# Tuning a minibinder against a Bacillus DUF2283 protein

The target is a DUF2283 domain-containing protein from Bacillus, and the starting design is a helical minibinder of 70 residues. All structures and outcomes here are computed predictions, untested by experiment.

Target sequence: MKRTISYDQTIDIGYIYLLPPGIGTIKETIELDVNECVNADIDKQGRVAGLELFAKEAEVLKHTPVYEDELSLRFTDQEVLSTYHLSGIEFQFSTPDHNGLIGITIVDPLRYNIKRKTRKKPF

Starting design: SYIRILKGIHRVLKYAPDQFYDFVLEMLRAALIEYQKTGDLDVLQNALDEMFELFPEVEEIDAAERAANQ

The predicted pose of the binder on its target:
Amino acid sequence: MKRTISYDQTIDIGYIYLLPPGIGTIKETIELDVNECVNADIDKQGRVAGLELFAKEAEVLKHTPVYEDELSLRFTDQEVLSTYHLSGIEFQFSTPDHNGLIGITIVDPLRYNIKRKTRKKPF
Amino acid sequence: SYIRILKGIHRVLKYAPDQFYDFVLEMLRAALIEYQKTGDLDVLQNALDEMFELFPEVEEIDAAERAANQ
């Protein structure tokens, strides 16, 4: 699965769609308590429909993601040194003080209408 | 602050009527480029203020978000 990402280097603003564009009406936009450069658009169902990235946090969007699936999006191989949780999303940062957003994971897939695969026994 | 102005810029791009999108983007991009050359934050703030005068409903959205996030 590939998410739609919008980034314009000339205006220092980026956007990551977690729900397909045009799905859901945005109820409110909230600033992460831990990082003012990251905002979340919350839909009427309490889901993060998309992320607004500003200034230094938008720069990660210059790069093609190194990993993406239905639950996760990762931009770099850097070690995750801190996390923040909001609305069933885990935000993953490269610093202990929640700077340098490097990935996100949907930790509540049912809220996002994502069925978990049944884990197959290894043989 | 720069981040507050960027957020206001994004509100204009996000919520101004679609037929004005290219005009808004060009005006704000030009102001941001000038800011990047000179360090003069007032250039960027003034451009944003002009857009809020054209689209006062967007200014209300920006103000409400700011109040809700304090």

Binder helix 1 lies across the target's strands and neighboring loops, pairing K7 with target E31, R11 with target E52, and K14 with target D41 and E52. Helix 2 meets the loop bearing target T10 and I11, while helix 4 reaches the strand bearing target T29.

Each variant is compared with its parent, the best design so far. Residues belong to the binder unless labeled as the target's.

## 1. L32E and E65K

L32 rests against target I11, and E65 against target T29. With both replacements, the complex is predicted to form about as readily, so the parent stays.

E32 touches target T10 and I11 but sits near the like charge of target D12, while K65 only grazes the target. New contacts from L6, I9 and I33 may offset these drawbacks.

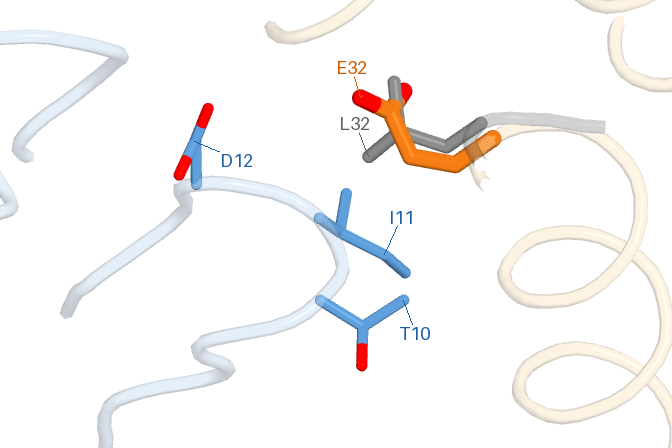
L32E near target T10, I11 and D12, with the old side chain gray, the new one orange and target residues blue. The close-ups each come from a single predicted structure, whose polar contacts are dashed; only those that persist from model to model count as bonds in the text.

## 2. I3Y and Q36K

I3 leans on target E36 and C37, and Q36 brushes target T10. In the model, this pair likely favors complex formation, and the variant becomes the parent.

Y3 keeps those neighbors, reaches target F54 and hydrogen-bonds to target E31, N39 and the E36 backbone. K36 forms a salt bridge with target D12, as R4 now does with target E36. Both replacements plausibly suit this acidic surface, and their contributions cannot be separated.

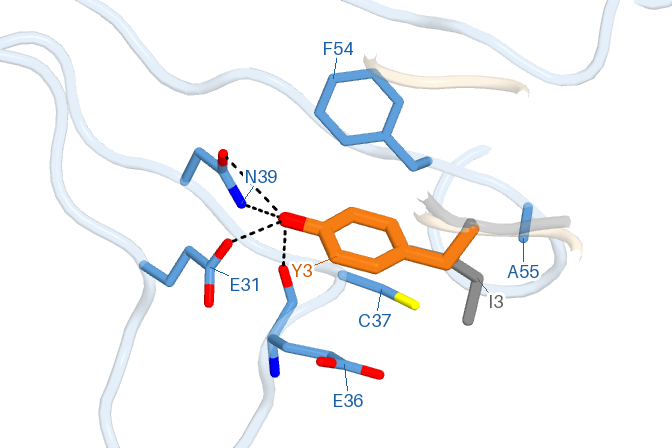
I3Y among target E31, E36, C37, N39 and F54.

## 3. R4Y and E65Q

R4 forms salt bridges with target E31 and E36, while E65 touches target T29. Here's the takeaway for this pair: predicted binding deteriorates sharply.

Y4 offers only a hydrogen bond to target E36, and Q65 scarcely reaches target T29. Removing a positive charge beside two glutamates is a likely cost. The parent stays.

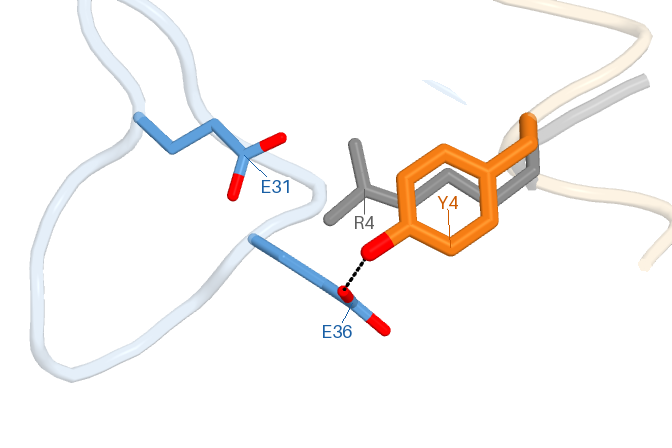
R4Y beside target E31 and E36.

## 4. R4I and K7R

R4 pairs with target E31 and E36. K7 also pairs with target E31, hydrogen-bonds to target N39 and lies against target F54. In silico, these replacements should greatly lower affinity, so neither is kept.

The variant has no reliable placement. Isoleucine removes a charge, and arginine's broad tip may fit poorly where lysine sits, but either could be responsible.

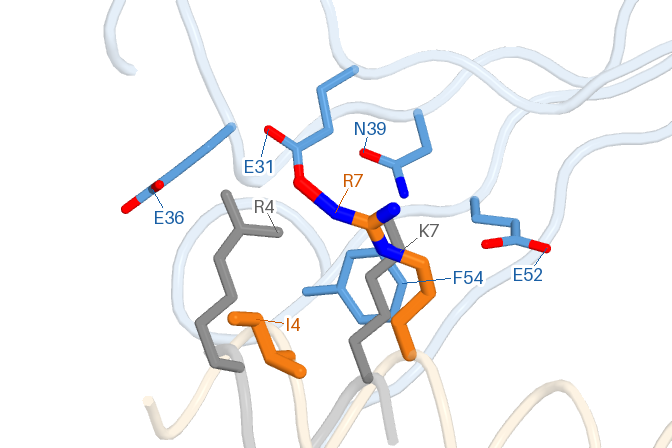
K7R and R4I with target E31, E36, N39, E52 and F54.

## 5. Y2S and K36T

Y2 hydrogen-bonds to target D12 and touches target A55, while K36 pairs with the same aspartate. Predicted binding strength seems far lower than for the parent, which stays.

The model cannot settle on a bound arrangement. Shortening both side chains may leave target D12 without a partner.

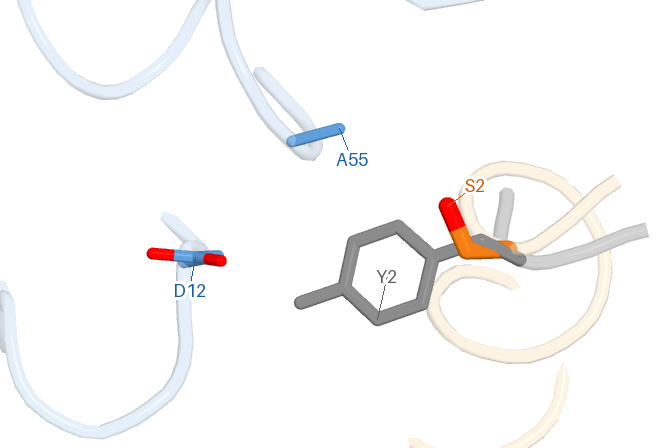
Y2S laid onto the parent's pose, near target D12 and A55.

## 6. L6M and N69H

L6 nestles among target D12, I13, F54 and A55, and N69 hydrogen-bonds to the backbone of target T29 and E31. Once both replacements are in the sequence, affinity is expected to be much lower.

The pose is too uncertain to reveal contacts. Methionine may fit the leucine site poorly, or histidine may miss the backbone bonds. Both are dropped.

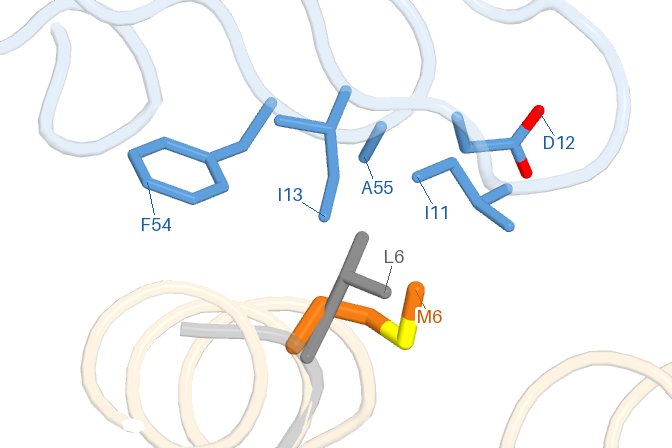
L6M laid onto the parent's pose, among target D12, I13, F54 and A55.

## 7. Y2T and L32V

Y2 contacts target D12 and A55, and L32 contacts target I11. If the binder undergoes these replacements, its complex is predicted to form less readily, so the parent stays.

V32 still reaches target I11, but T2 makes no lasting contact, and L6 loses target D12 and I13. Looser packing around helix 1 may explain the decline.

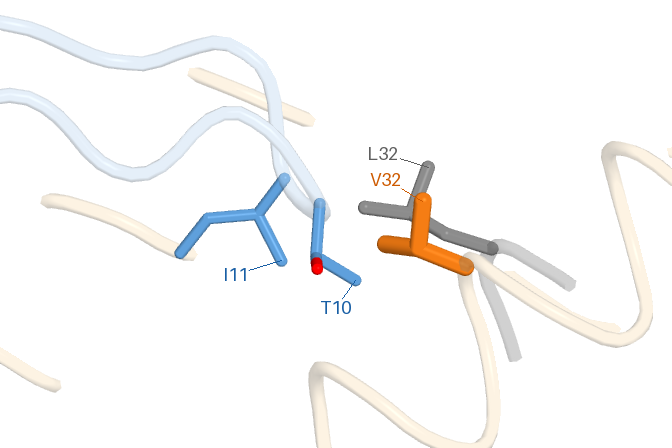
L32V beside target T10 and I11.

## 8. R4E and E65L

R4 bridges target E31 and E36, and E65 lies against target T29. By prediction, this pair strongly disfavors complex formation and is set aside.

L65 shifts to target E28, while E4 brings a negative charge close to target E31. Lost attraction and added repulsion are plausible causes, consistent with the other variants lacking R4.

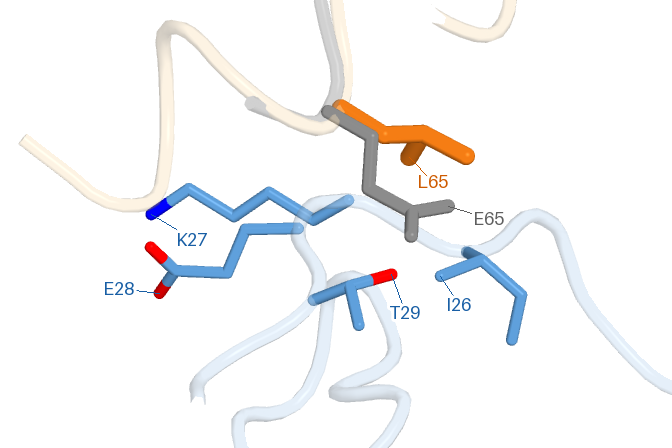
E65L near target I26, K27, E28 and T29, with the parent laid onto the new pose.

## 9. K7L and N69Y

K7 engages target E31, N39 and F54, while N69 holds the backbone of target T29 and E31. The takeaway: modelled binding deteriorates severely, and the parent stays.

No dependable pose emerges. Leucine cannot supply lysine's polar bonds, and tyrosine is much bulkier than asparagine, so both sites may suffer.

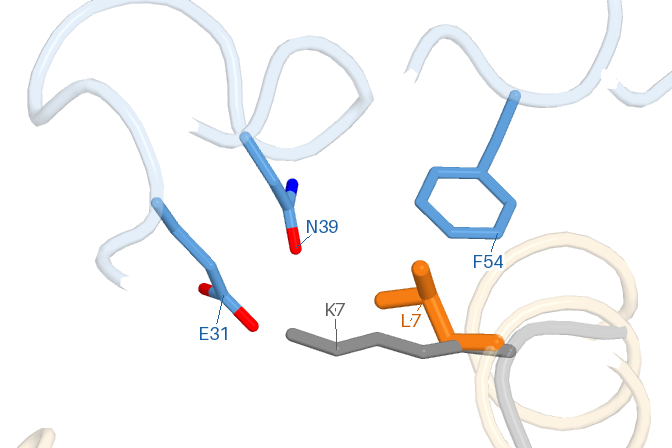
K7L laid onto the parent's pose, near target E31, N39 and F54.

## 10. K36N and E65S

K36 forms a salt bridge with target D12, and E65 touches target T29. In silico, these replacements should lower affinity substantially, so the parent stays.

The binder's position is uncertain. Because position 65 tolerates a change in variant 1, suspicion falls more on the lost lysine.

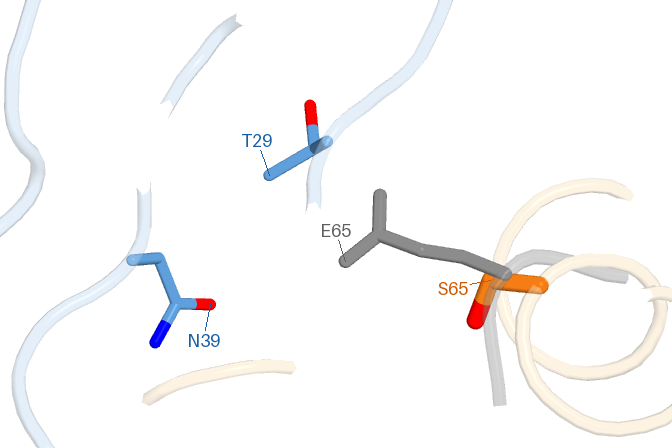
E65S laid onto the parent's pose, with target T29 and N39.

## 11. Y2R and R29Q

Y2 contacts target D12 and A55, while R29 pairs with target D8 and hydrogen-bonds to target T10. Computed binding strength seems far below the parent's, and the variant is dropped.

There is no trustworthy pose to inspect. Neutral glutamine cannot keep the salt bridge to target D8, which may matter, though this variant alone cannot apportion blame.

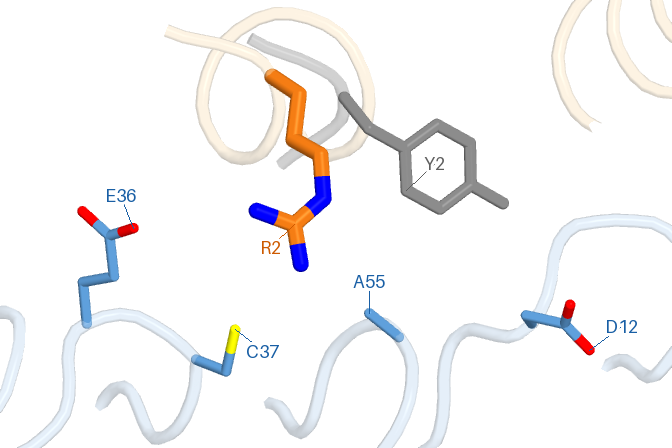
Y2R with target D12, E36, C37 and A55.

## 12. Y2R and L32S

Y2 again starts against target D12 and A55, with L32 on target I11. Once these replacements are in, predicted affinity is higher, making this the new parent.

R2 forms a salt bridge with target D12, and S32 fits against target T10 and I11. R29 and I33 gain contacts on that loop, although R4 loses target E36. The added charge pair, a closer loop fit or both may help. Since R2 is acceptable here, R29Q is the likelier problem in variant 11.

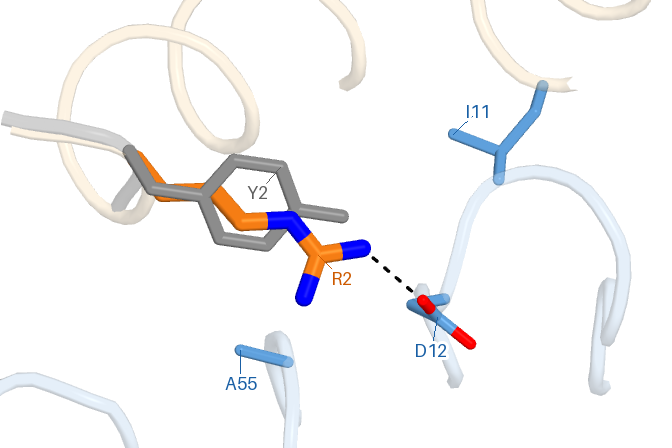
Y2R beside target I11, D12 and A55.

## 13. Y3V and L28A

Y3 contacts target E31, E36, C37, N39 and F54, whereas L28 only skims target I11. In the model, the pair likely favors complex formation, and it is carried forward.

V3 keeps just target E36 and C37, but K7 regains a hydrogen bond to the backbone of target E36, lost in variant 2. A28 settles against target I11. Smaller side chains may let the helices seat better, even at the price of tyrosine's hydrogen bonds.

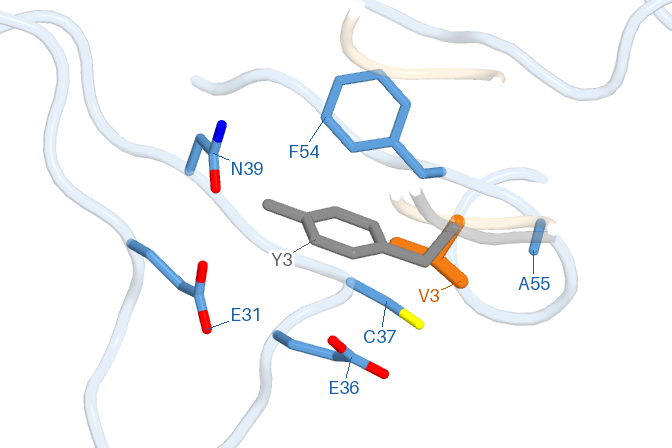
Y3V among target E31, E36, C37, N39 and F54.

## 14. R11W and R29F

R11 pairs with target E52, and R29 with target D8 while lying along target T10 and I11. With these replacements, the complex is predicted to form far less readily.

W11 touches target T29 and F29 keeps arginine's neighbors, but both salt bridges vanish. Aromatic contact apparently cannot substitute for charge pairing here. The parent stays.

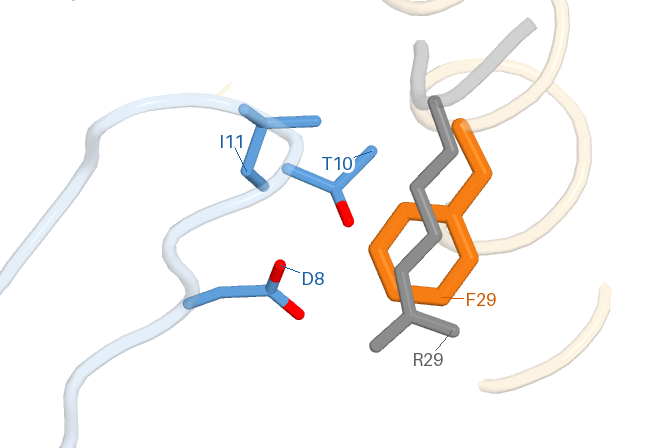
R29F beside target D8, T10 and I11.

## 15. K7Y and A28L

K7 bonds with target E31, N39 and the E36 backbone, and A28 touches target I11. The takeaway here: predicted binding deteriorates greatly, so neither is kept.

Y7 lies against target T29, N39 and F54 without lysine's polar bonds. L28 still meets target I11, and earlier parents carry that leucine, so losing K7 is the likelier cause.

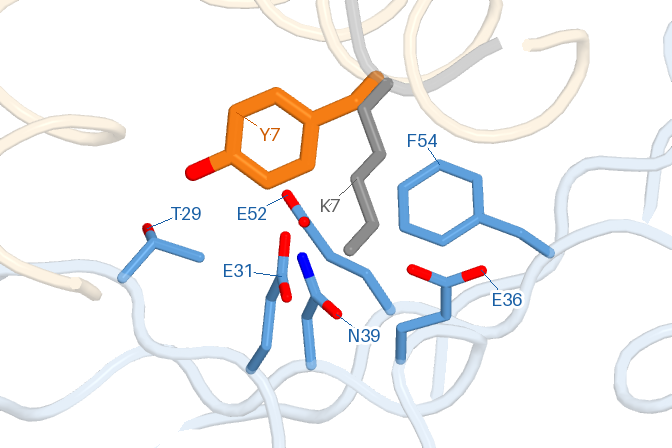
K7Y among target T29, E31, E36, N39 and F54.

## 16. R2H and L25A

R2 pairs with target D12, while L25 lightly brushes target D8 and I11. In silico, these replacements should leave affinity about unchanged, and the parent stays.

H2 merely grazes target A55, as A25 does target I11. The lost salt bridge may be dispensable because K36 also serves target D12, or because I9, H10 and R29 gain contacts.

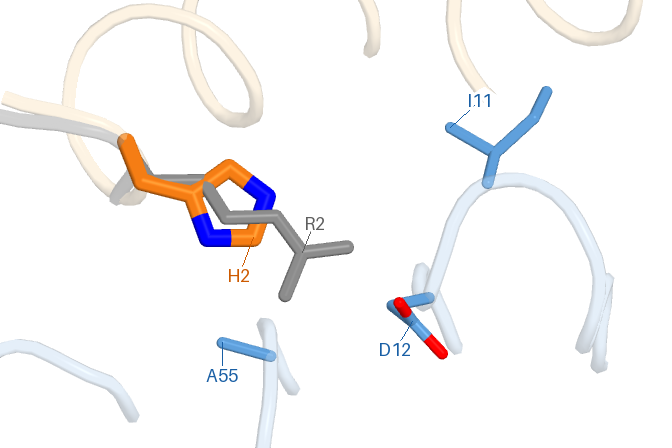
R2H near target I11, D12 and A55.

## 17. A28M and R29P

A28 touches target I11, and R29 spans target D8, T10 and I11. Modelled binding strength seems much lower than for the parent, which is retained.

M28 still meets target I11, but P29 keeps only target T10. Proline removes the salt bridge and may distort helix 2, although methionine's bulk could also contribute.

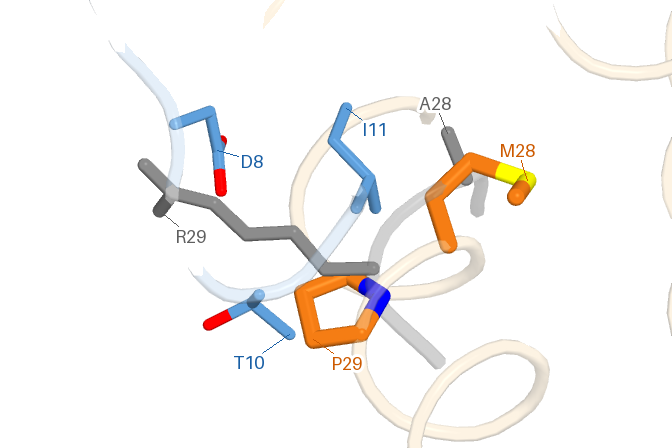
R29P and A28M beside target D8, T10 and I11.

## 18. A28W and K36H

A28 sits on target I11, while K36 pairs with target D12 and hydrogen-bonds to the backbone of target Q9 and T10. Once both are replaced, expected affinity is far lower, so the parent stays.

W28 and H36 make only glancing contact. Histidine, shorter and mostly neutral, probably cannot stand in for lysine, and tryptophan may be too large to nestle against the loop.

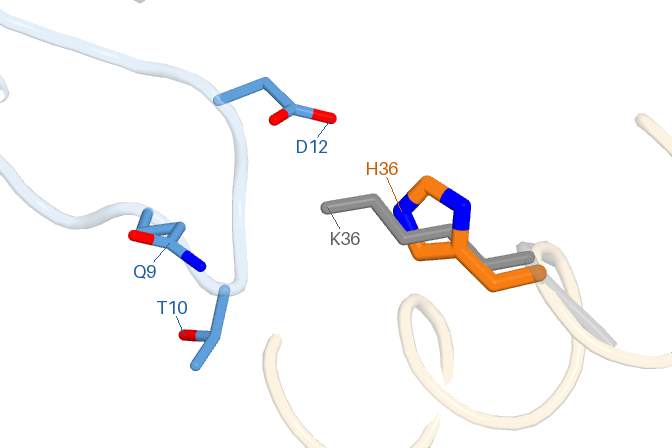
K36H near target Q9, T10 and D12.

## 19. F23M and E60G

Neither F23 nor E60 makes lasting contact with the target. With both replaced, the complex is predicted to form about as readily, and the parent stays.

M23 and G60 also remain off the interface, which probably explains the indifference.

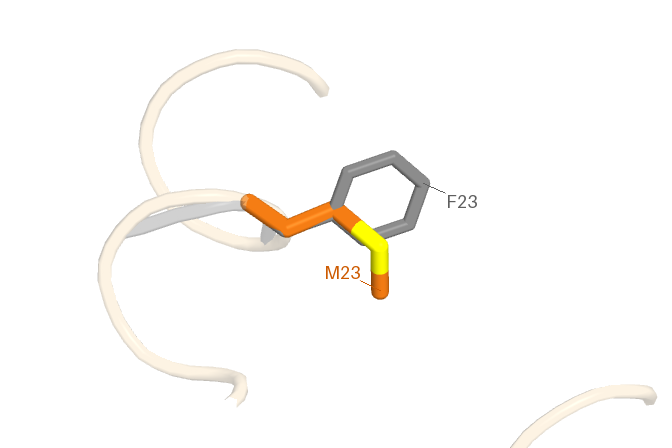
F23M, with no target residue close enough to draw.

## The final design and what the target wants

Variant 13 is the best overall, carrying Y2R, I3V, L28A, L32S and Q36K relative to the start. It is predicted to bind far better than the starting design, with a confidently modelled interface.

Final design: SRVRILKGIHRVLKYAPDQFYDFVLEMARAASIEYKKTGDLDVLQNALDEMFELFPEVEEIDAAERAANQ

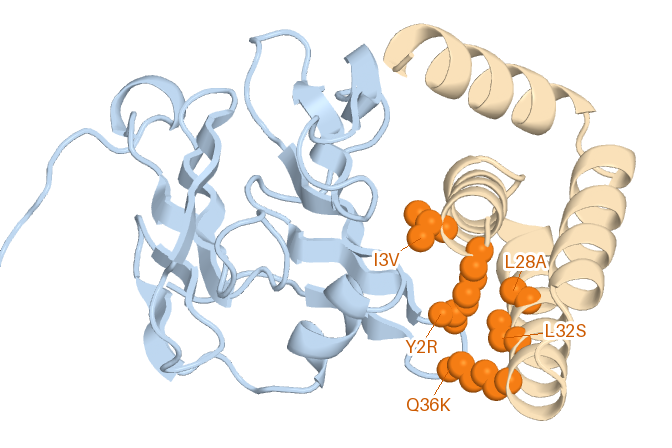
The final complex, with the target pale blue, the binder pale orange and side chains that differ from the start as orange spheres.

The predictions favor long, positively charged side chains facing the target's acidic residues. Support is strongest for K7 at target E31, R29 at target D8 and K36 at target D12, although replacements always come in pairs. R11 and K14 add salt bridges around target E52, while the one from R2 seems less essential. R4 is also worth keeping: every variant lacking it fares much worse, though it is not among the final contacts.

Between the charges, the predictions favor compact residues: V3 against target E36 and C37, and A28 and S32 along the loop at target T10 and I11. The final interface also retains L6 on target A55, H10 on target I13, E52 and F54, and N69's amide on the target's strand backbone.

They disfavor variants that neutralize or reverse the key charges, trade them for aromatic rings or put proline at position 29. A larger side chain with more contacts is no guarantee of better predicted binding.